# Mutating a nanobody against the Doc toxin

The target is the bacterial toxin Doc (death on curing protein): MIKIIWTEPAISDLEKIRSYIAQDSEVYAAALILELFQSVDQLEHFPQSGRIVPELNQEDTREVIVGNYRVIYDFIDLKIRILGILHGAQNFQISRLR

The starting nanobody, numbered sequentially along its chain, is: EVQLVESGGGLVQPGGSLRLSCAASDYIFSTNIMGWYRQAPGKGREFVAAITSDGGTAYADSVKGRFTISRDNSKNTVYLQMNSLRAEDTAVYYCAAVDISKGPKMYWGQGTQVTVSS

The two are predicted to dock like this:
């Protein structure tokens, strides 16, 4: 069974995004959070459905797009680690993996 | 353990109405985001509506004006009133909930079938 693990940086990103959007609309923040979690849950069934992160070009590190956000994950040893959630214009940095 | 139990699905004619219910078993209702998704045969699961703990609502464009999400905190229950139903609304409807603090987990119900057919 594929296990989904939220890393601390990803949890921090999630809270920052929720807080930022909620300043303008609590309901849009709620809808986005639902979509983020739904997209992550789908990875349990389709772990390679994300595209390879263009900045890294590493087969195991992938992303799915939710609204204007990139959900960065890897899939190694039947585990999915959610590594971070970035706005679409942001570059992913490998240092966040540690 | 958190359980979500949907009810209210069935067969209805085009233009008809159904009301779906989702009962939550625990404290999930007080601090969490709840909503409805649906999945038609051969398609992915799609967002339908969301409601916040303070009653704010959001809808997919395809259902706005026809569907209404609501909640009854005394019964730990979320409702989806579906009016002016169309054939394209035919799907399995799922209740969903998310804890956004330190619970990176989404909870799903088992689903309830809605069929809109002559």
């Amino acid at each position: 069974m594929i296990k989904i693990i939220w890393t601390e940086p990803a949890i921090s990103d999630l809270e920052k995004i929720r807080s930022y959007i909620a300043q303008d609309s609590e309901v849009y923040a709620a809808a986005l959070i639902l979509e983020l979690f739904q997209s992550v849950d789908q990875l349990e069934h389709f772990p390679q459905s994300g595209r390879i992160v263009p900045e890294l070009n590493q087969e195991d590190t992938r992303e799915v797009i939710v609204g204007n956000y990139r959900v960065i994950y890897d899939f190694i040893d039947l585990k999915i680690r959610i590594l971070g959630i970035l706005h679409g214009a942001q570059n992913f940095q490998i240092s966040r993996l540690r | 353990e958190v359980q979500l139990v949907e009810s209210g699905g069935g067969l209805v004619q085009p233009g008809g109405s159904l009301r779906l219910s989702c009962a939550a078993s625990d404290y999930i209702f007080s601090t969490n985001i709840m909503g409805w998704y649906r999945q038609a045969p051969g398609k992915g699961r799609e967002f339908v509506a969301a409601i916040t703990s303070d009653g704010g609502t959001a809808y997919a464009d395809s259902v706005k004006g026809r569907f209404t999400i609501s909640r009854d905190n005394s019964k730990n229950t979320v409702y989806l009133q579906m009016n002016s139903l169309r054939a394209e609304d035919t799907a399995v409807y799922y209740c969903a909930a998310v804890d956004i603090s330190k619970g990176p987990k989404m909870y799903w119900g088992q689903g309830t079938q809605v069929t809109v057919s002559s």

Every structure and every effect on binding described here is a computational prediction, not a measurement.

## 1. A58L/P104G

The predicted effect of the nanobody mutations A58L/P104G is a decrease in binding. In the starting design, P104 in CDR3 rests against Doc W6 and F37, while A58 in CDR2 only grazes Doc V27 and A31. The variant cannot be placed reliably on the target. Glycine may remove a useful nonpolar surface and loosen the loop, although the leucine could share the blame. The starting design remains the baseline.

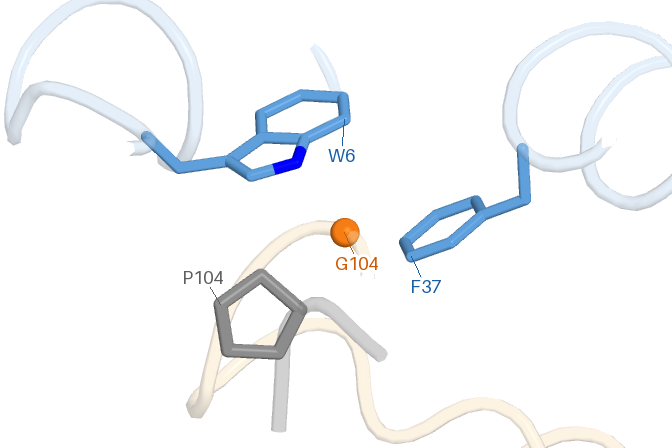
P104G is shown with Doc W6 and F37, with the old side chain gray, the new residue orange and the target residues blue. In every panel, a dashed line is a polar contact in that particular model; some don't hold up in repeat predictions, and the text doesn't count them.

## 2. N32Y/D99A

The N32Y/D99A variant is predicted to bind Doc better. Neither N32 in CDR1 nor D99 in CDR3 has a lasting contact with the target. The new Y32 reaches Doc R18 and I33, whereas A99 merely brushes Doc F37. Framework Y37 also trades hydrogen bonds to the backbone of Doc L34 and E35 for one to Doc Q38. An aromatic ring plausibly suits both arginine and isoleucine, but removing the aspartate's charge may matter too. Both mutations enter the baseline.

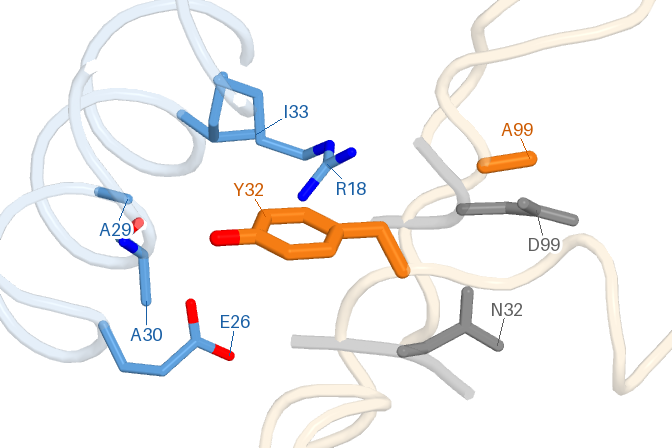
N32Y/D99A is shown with Doc R18, E26, A29, A30 and I33.

## 3. D54E

With D54E, the nanobody likely ranks above the baseline in predicted binding. D54 in CDR2 lies close to Doc E26, another negative residue. Glutamate keeps the charge but adds a methylene group, and it now lies against that target side chain. The extra reach may allow contact while giving the carboxylates more freedom to avoid each other. E54 is kept.

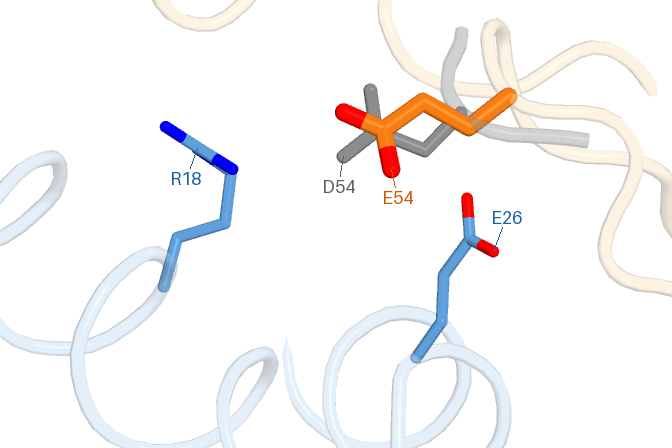
D54E is shown with Doc R18 and E26.

## 4. Y32K/T52K

In the Y32K/T52K variant, predicted recognition of Doc is far poorer. K32 loses the tyrosine's contacts with Doc R18 and I33 and finds no steady replacement. In CDR2, T52 hydrogen-bonds to Doc E26, but K52 only skims Doc A22, E26 and A30. A positive charge near that glutamate apparently cannot make up for the lost ring and hydrogen bond. Neither lysine is retained.

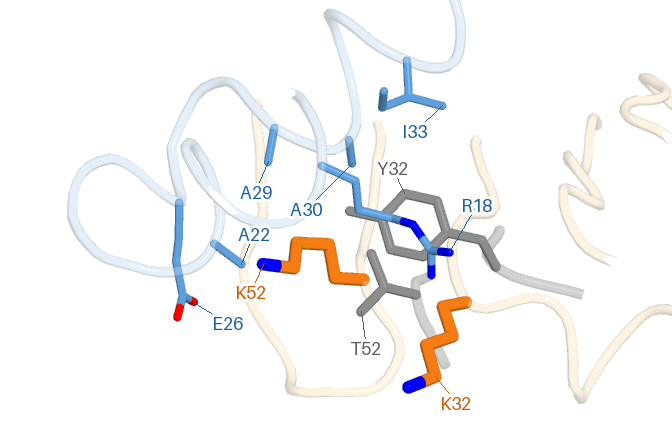
Y32K/T52K appears with Doc residues including R18, A22, E26 and I33.

## 5. S101L/K105G

For S101L/K105G, the computed change in binding is an increase. Both positions lie in CDR3. S101 hydrogen-bonds to Doc E15, and leucine replaces that bond with close packing, perhaps along the glutamate's methylene groups. Position 105 hardly meets Doc F37 before or after, so any benefit from glycine may come through loop shape or the loss of charge. The two effects cannot be separated, and both mutations are carried forward.

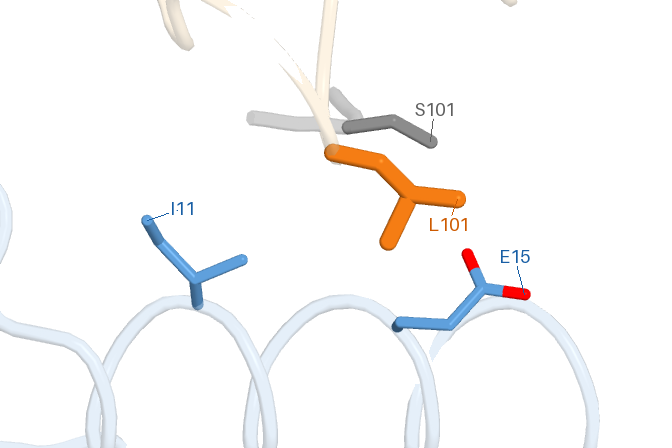
S101L is shown with Doc I11 and E15.

## 6. T31F/I33V

The T31F/I33V variant is expected to bind the target better. In CDR1, the nanobody's I33 touches Doc A30, I33 and L34, while the smaller valine keeps only the last of these. V98 in CDR3 meanwhile gains contact with Doc I33, suggesting that a shorter side chain lets its neighbors settle. Position 31 has no stable target contact as either residue, so the contacts do not explain any contribution it makes. This design becomes the baseline.

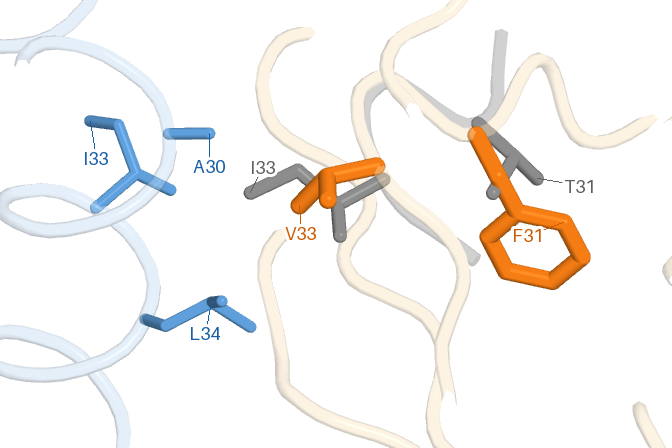
The nanobody mutations T31F/I33V appear with Doc A30, I33 and L34.

## 7. A99E/M106I

With A99E/M106I, the nanobody is predicted to rank far below the baseline as a binder. M106 in CDR3 spans Doc F37 and Q38, but isoleucine reaches only the phenylalanine, and V98 loses Doc I33. E99, like alanine, scarcely meets Doc F37. The branched isoleucine may fit less well than flexible methionine, and restoring a negative charge at 99 may add to the cost. The baseline stands.

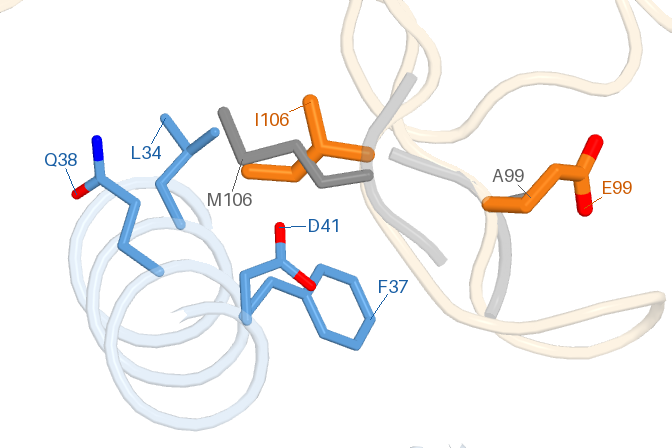
A99E/M106I is shown with Doc L34, F37, Q38 and D41.

## 8. I100M/P104M

In the I100M/P104M variant, modelled recognition of the target is poorer. I100 in CDR3 nestles among Doc L14, E15, R18 and I33. Methionine there loses Doc E15, as does neighboring L101. M104 keeps the proline's contacts with Doc W6, I11 and F37 and adds Doc L14. That wider reach does not rescue the design, possibly because two flexible side chains replace more rigid ones. Both mutations are dropped.

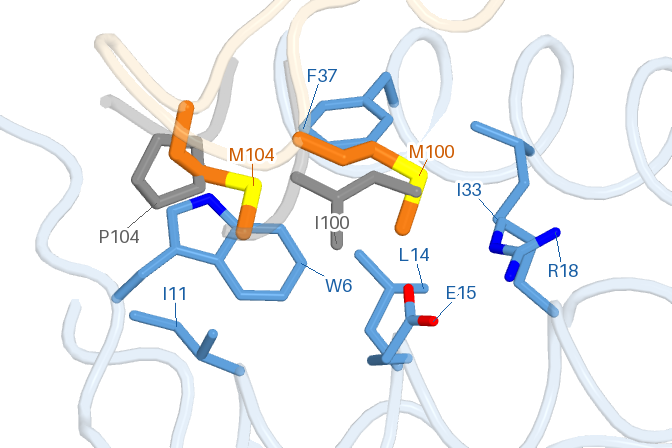
I100M/P104M appears with Doc W6, I11, L14, E15, R18, I33 and F37.

## 9. L101M

For L101M, the prediction is essentially no change in binding. Methionine lies against Doc E15 just as leucine does. T52 gains packing with Doc E26, and the backbone of the nanobody's G56 forms a hydrogen bond to that residue, without a clear net benefit. Position 101 seems to accept either nonpolar side chain. The baseline keeps leucine.

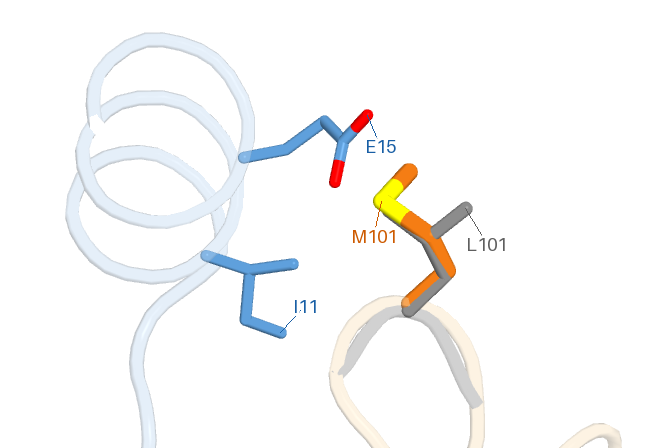
L101M is shown with Doc I11 and E15.

## 10. A99H/G105H

The A99H/G105H variant is predicted to bind Doc far worse. Both histidines, like the small residues they replace, make only glancing contact with Doc F37. Elsewhere some packing is gained, but Y37 and T52 lose their hydrogen bonds to Doc Q38 and E26, and V98 leaves Doc I33. Added bulk may reshape CDR3 and disturb the interface indirectly. The baseline is unchanged.

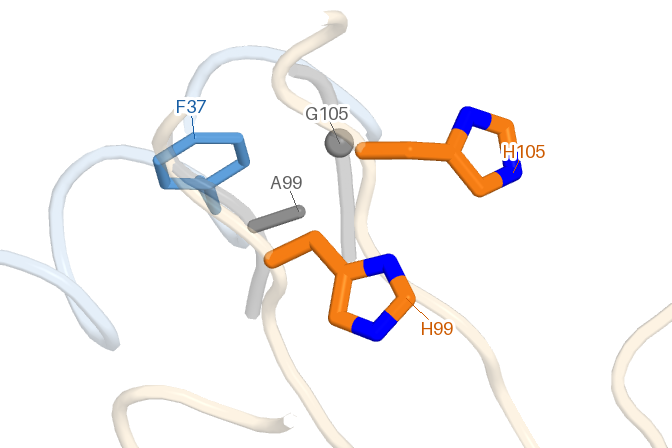
A99H/G105H is shown with Doc F37.

## 11. A99F/L101F

With A99F/L101F, the nanobody likely falls far below the baseline in predicted binding. F101 only brushes Doc E15, where leucine sits closely, and F99 engages Doc F37 no more than alanine does. Between them, I100 loses Doc E15 and I33 while gaining Doc F37. The rings may displace this stretch of loop, a cost that a hydrogen bond gained between framework W108 and Doc D41 does not seem to repay. Neither mutation is kept.

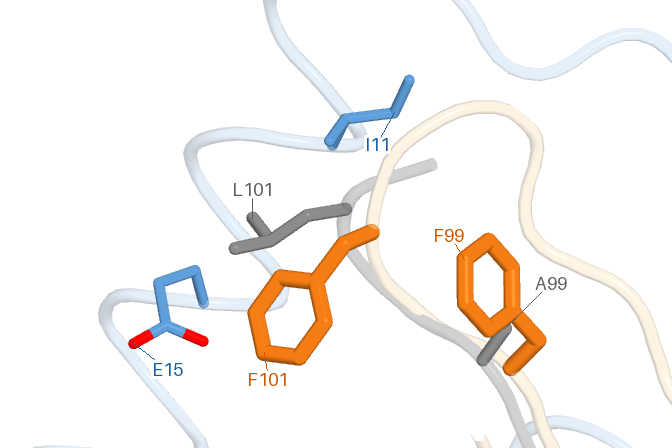
A99F/L101F appears with Doc I11 and E15.

## 12. T52S/M106I

In the T52S/M106I variant, recognition of Doc is computed to be poorer. S52 preserves the hydrogen bond to Doc E26 and adds close contact with it. I106 holds Doc F37 but exchanges Doc Q38 for D41, and V98 again loses Doc I33. Since serine still does the threonine's job, isoleucine is the likelier cause, although it is never tested alone. The baseline keeps T52 and M106.

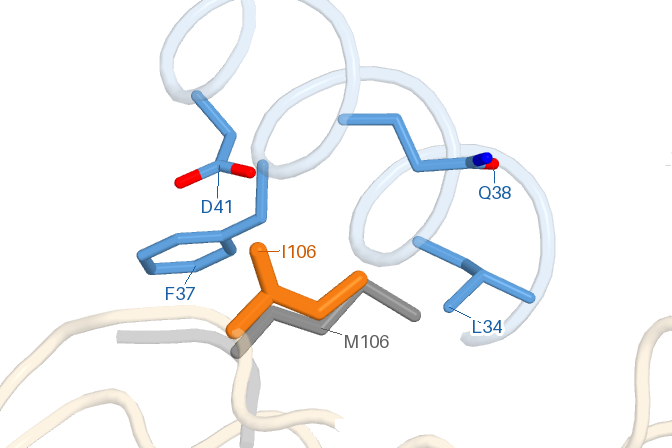
M106I is shown with Doc L34, F37, Q38 and D41.

## 13. V33I/G105K

The predicted effect of V33I/G105K, which restores two starting residues, is a decrease in binding. The nanobody's I33 regains Doc A30 and I33, but Y32 loses its packing and backbone hydrogen bond with Doc A30, and V98 loses Doc I33. K105 stays at the fringe of Doc F37. The larger residue at 33 may gain contacts at its neighbors' expense, though lysine could also contribute. V33 and G105 stay.

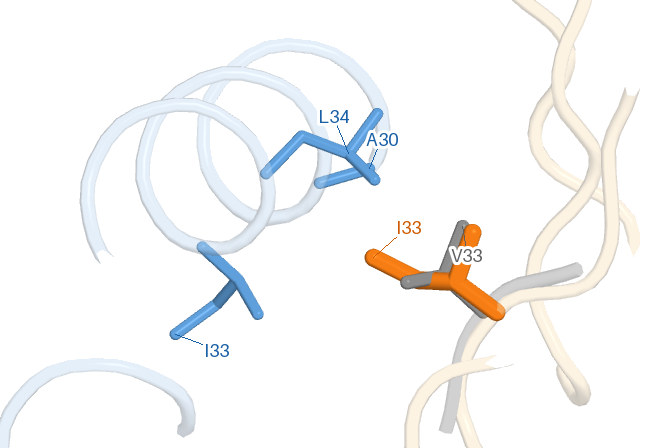
The nanobody mutation V33I appears with Doc A30, I33 and L34.

## 14. Y32R/P104E

The Y32R/P104E variant is expected to bind the target far worse. In the baseline, Y32 lies against Doc R18, A30 and I33 and hydrogen-bonds to the backbone of that alanine, while P104 covers Doc W6, I11 and F37. The variant has no dependable modelled placement, so its contacts are unknown. Arginine near Doc R18 and glutamate against a nonpolar patch would both plausibly be unfavorable. The design is set aside.

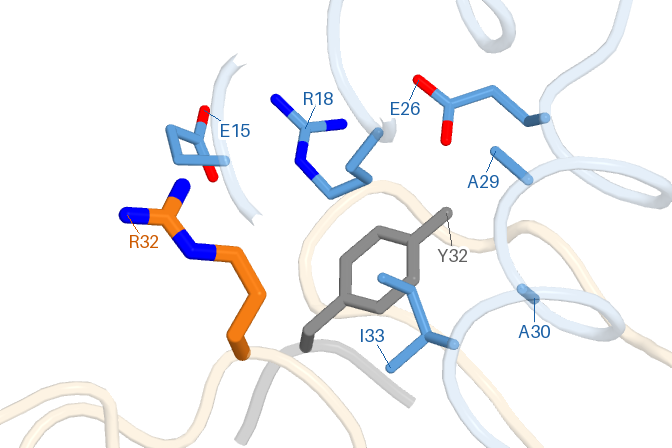
Y32R is shown with Doc residues including R18, A30 and I33.

## 15. Y32N/T57F

With Y32N/T57F, the nanobody is predicted to rank far beneath the baseline. N32 keeps Doc R18 but loses the tyrosine's hydrogen bond and its contacts with Doc A30 and I33. P104 also slips from Doc F37. Position 57 in CDR2 only grazes Doc V27 as either residue, which points to the missing tyrosine as the more probable cause. Neither mutation is carried forward.

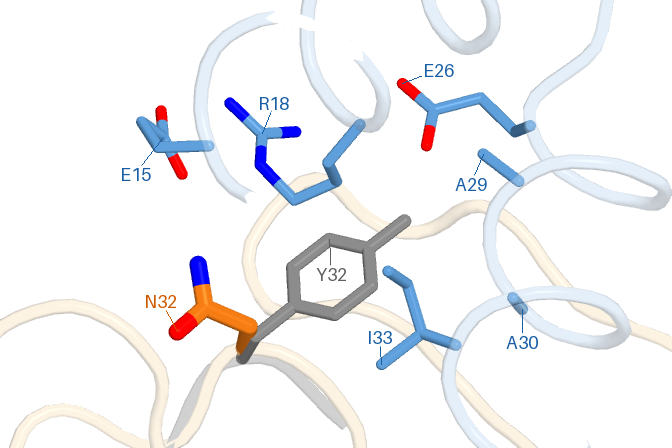
Y32N appears with Doc E15, R18, E26, A29, A30 and I33.

## 16. Y32G/P104K

In the Y32G/P104K variant, predicted recognition of Doc is far poorer. Glycine removes the ring that meets Doc R18, A30 and I33, and lysine brings a charge to the position facing Doc W6, I11 and F37. No reliable bound arrangement emerges. Neither charge appears to suit position 104, but both are tested alongside the loss of Y32, so their own cost is uncertain. The baseline holds.

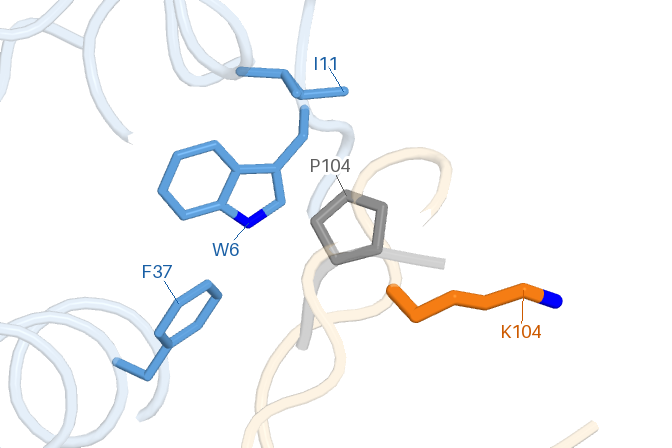
P104K is shown with Doc W6, I11 and F37, with the variant laid onto the baseline's pose.

## 17. G105M/M106L

For G105M/M106L, the computed change in binding is a large decrease. L106 keeps Doc F37 but meets Doc D41 instead of Q38, while M105, like glycine, hardly reaches Doc F37. Y37 and T52 lose their hydrogen bonds to the target, and that of Y32 moves from Doc A30 to E26. Changes this widespread suggest that the nanobody shifts on the surface, and either mutation could be responsible. Both are discarded.

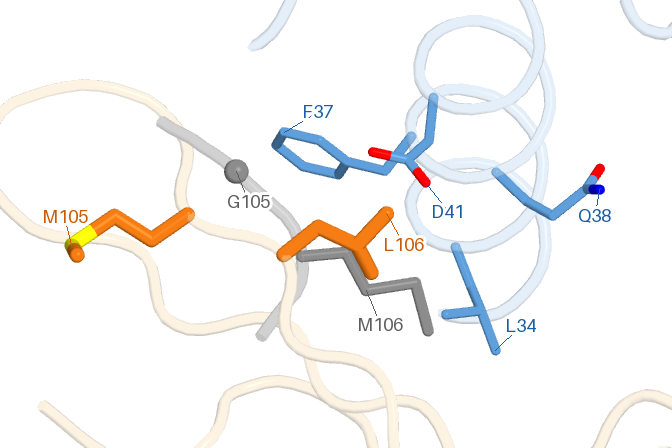
G105M/M106L appears with Doc L34, F37, Q38 and D41.

## 18. Y32G/A99M

The Y32G/A99M variant is predicted to bind Doc far worse. G32 retains none of the tyrosine's contacts with Doc R18, A30 and I33, and M99, despite its length, only skims Doc F37 as alanine does. V33 and T52 gain packing with Doc A30 and E26, respectively, apparently too little to compensate. Both the missing ring and the bulk at 99 may contribute, and the baseline stands.

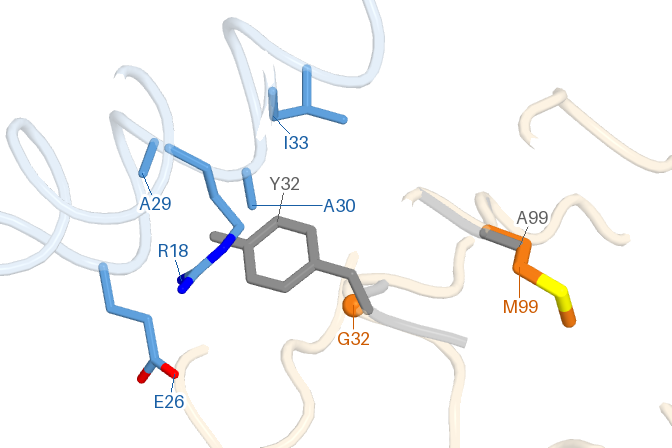
Y32G/A99M is shown with Doc R18, E26, A29, A30 and I33.

## The final design and what Doc favors

The best design overall is design 6, which carries T31F/N32Y/I33V/D54E/D99A/S101L/K105G. It is predicted to bind far better than the starting nanobody, and its interface is modelled with confidence.

Its sequence is: EVQLVESGGGLVQPGGSLRLSCAASDYIFSFYVMGWYRQAPGKGREFVAAITSEGGTAYADSVKGRFTISRDNSKNTVYLQMNSLRAEDTAVYYCAAVAILKGPGMYWGQGTQVTVSS

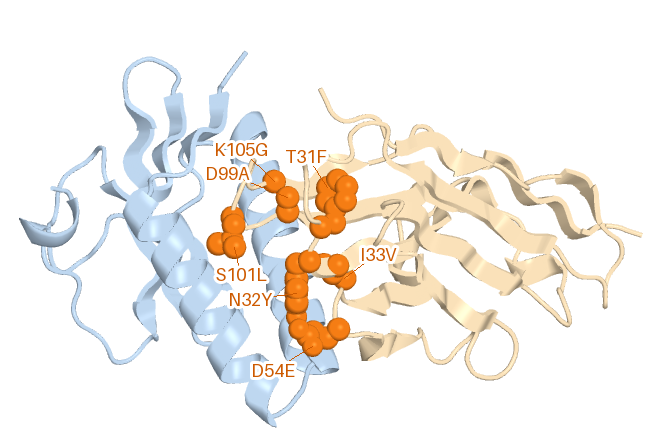
The final complex is shown with Doc in pale blue, the nanobody in pale orange and the side chains that differ from the start as orange spheres.

The predictions favor a largely nonpolar surface fitted to Doc's helices. Y32 supplies an aromatic ring for Doc R18, A30 and I33 together with a hydrogen bond to the target backbone. Every design that replaces it fares far worse, although always with a second mutation. In CDR3, the preferred residues are branched V98 and I100 around Doc I33, leucine or methionine at 101 against Doc E15, compact P104 on Doc W6, I11 and F37, and flexible M106 across Doc F37 and Q38.

Polar contacts complete the modelled interface. A small hydroxyl-bearing residue at 52 hydrogen-bonds to Doc E26, and Y37 does the same with Doc Q38. Glutamate is favored over aspartate at 54, the only gain traced to a single mutation.

The paired mutations also suggest keeping valine at 33, alanine at 99 and glycine at 105, even though the last two scarcely meet the target. With the same caution, the predictions argue against lysine at 52, phenylalanine at 101, glycine or a charge at 104, and branched replacements at 106. A side chain that touches more of Doc is not necessarily favored, especially when its neighbors lose their own contacts.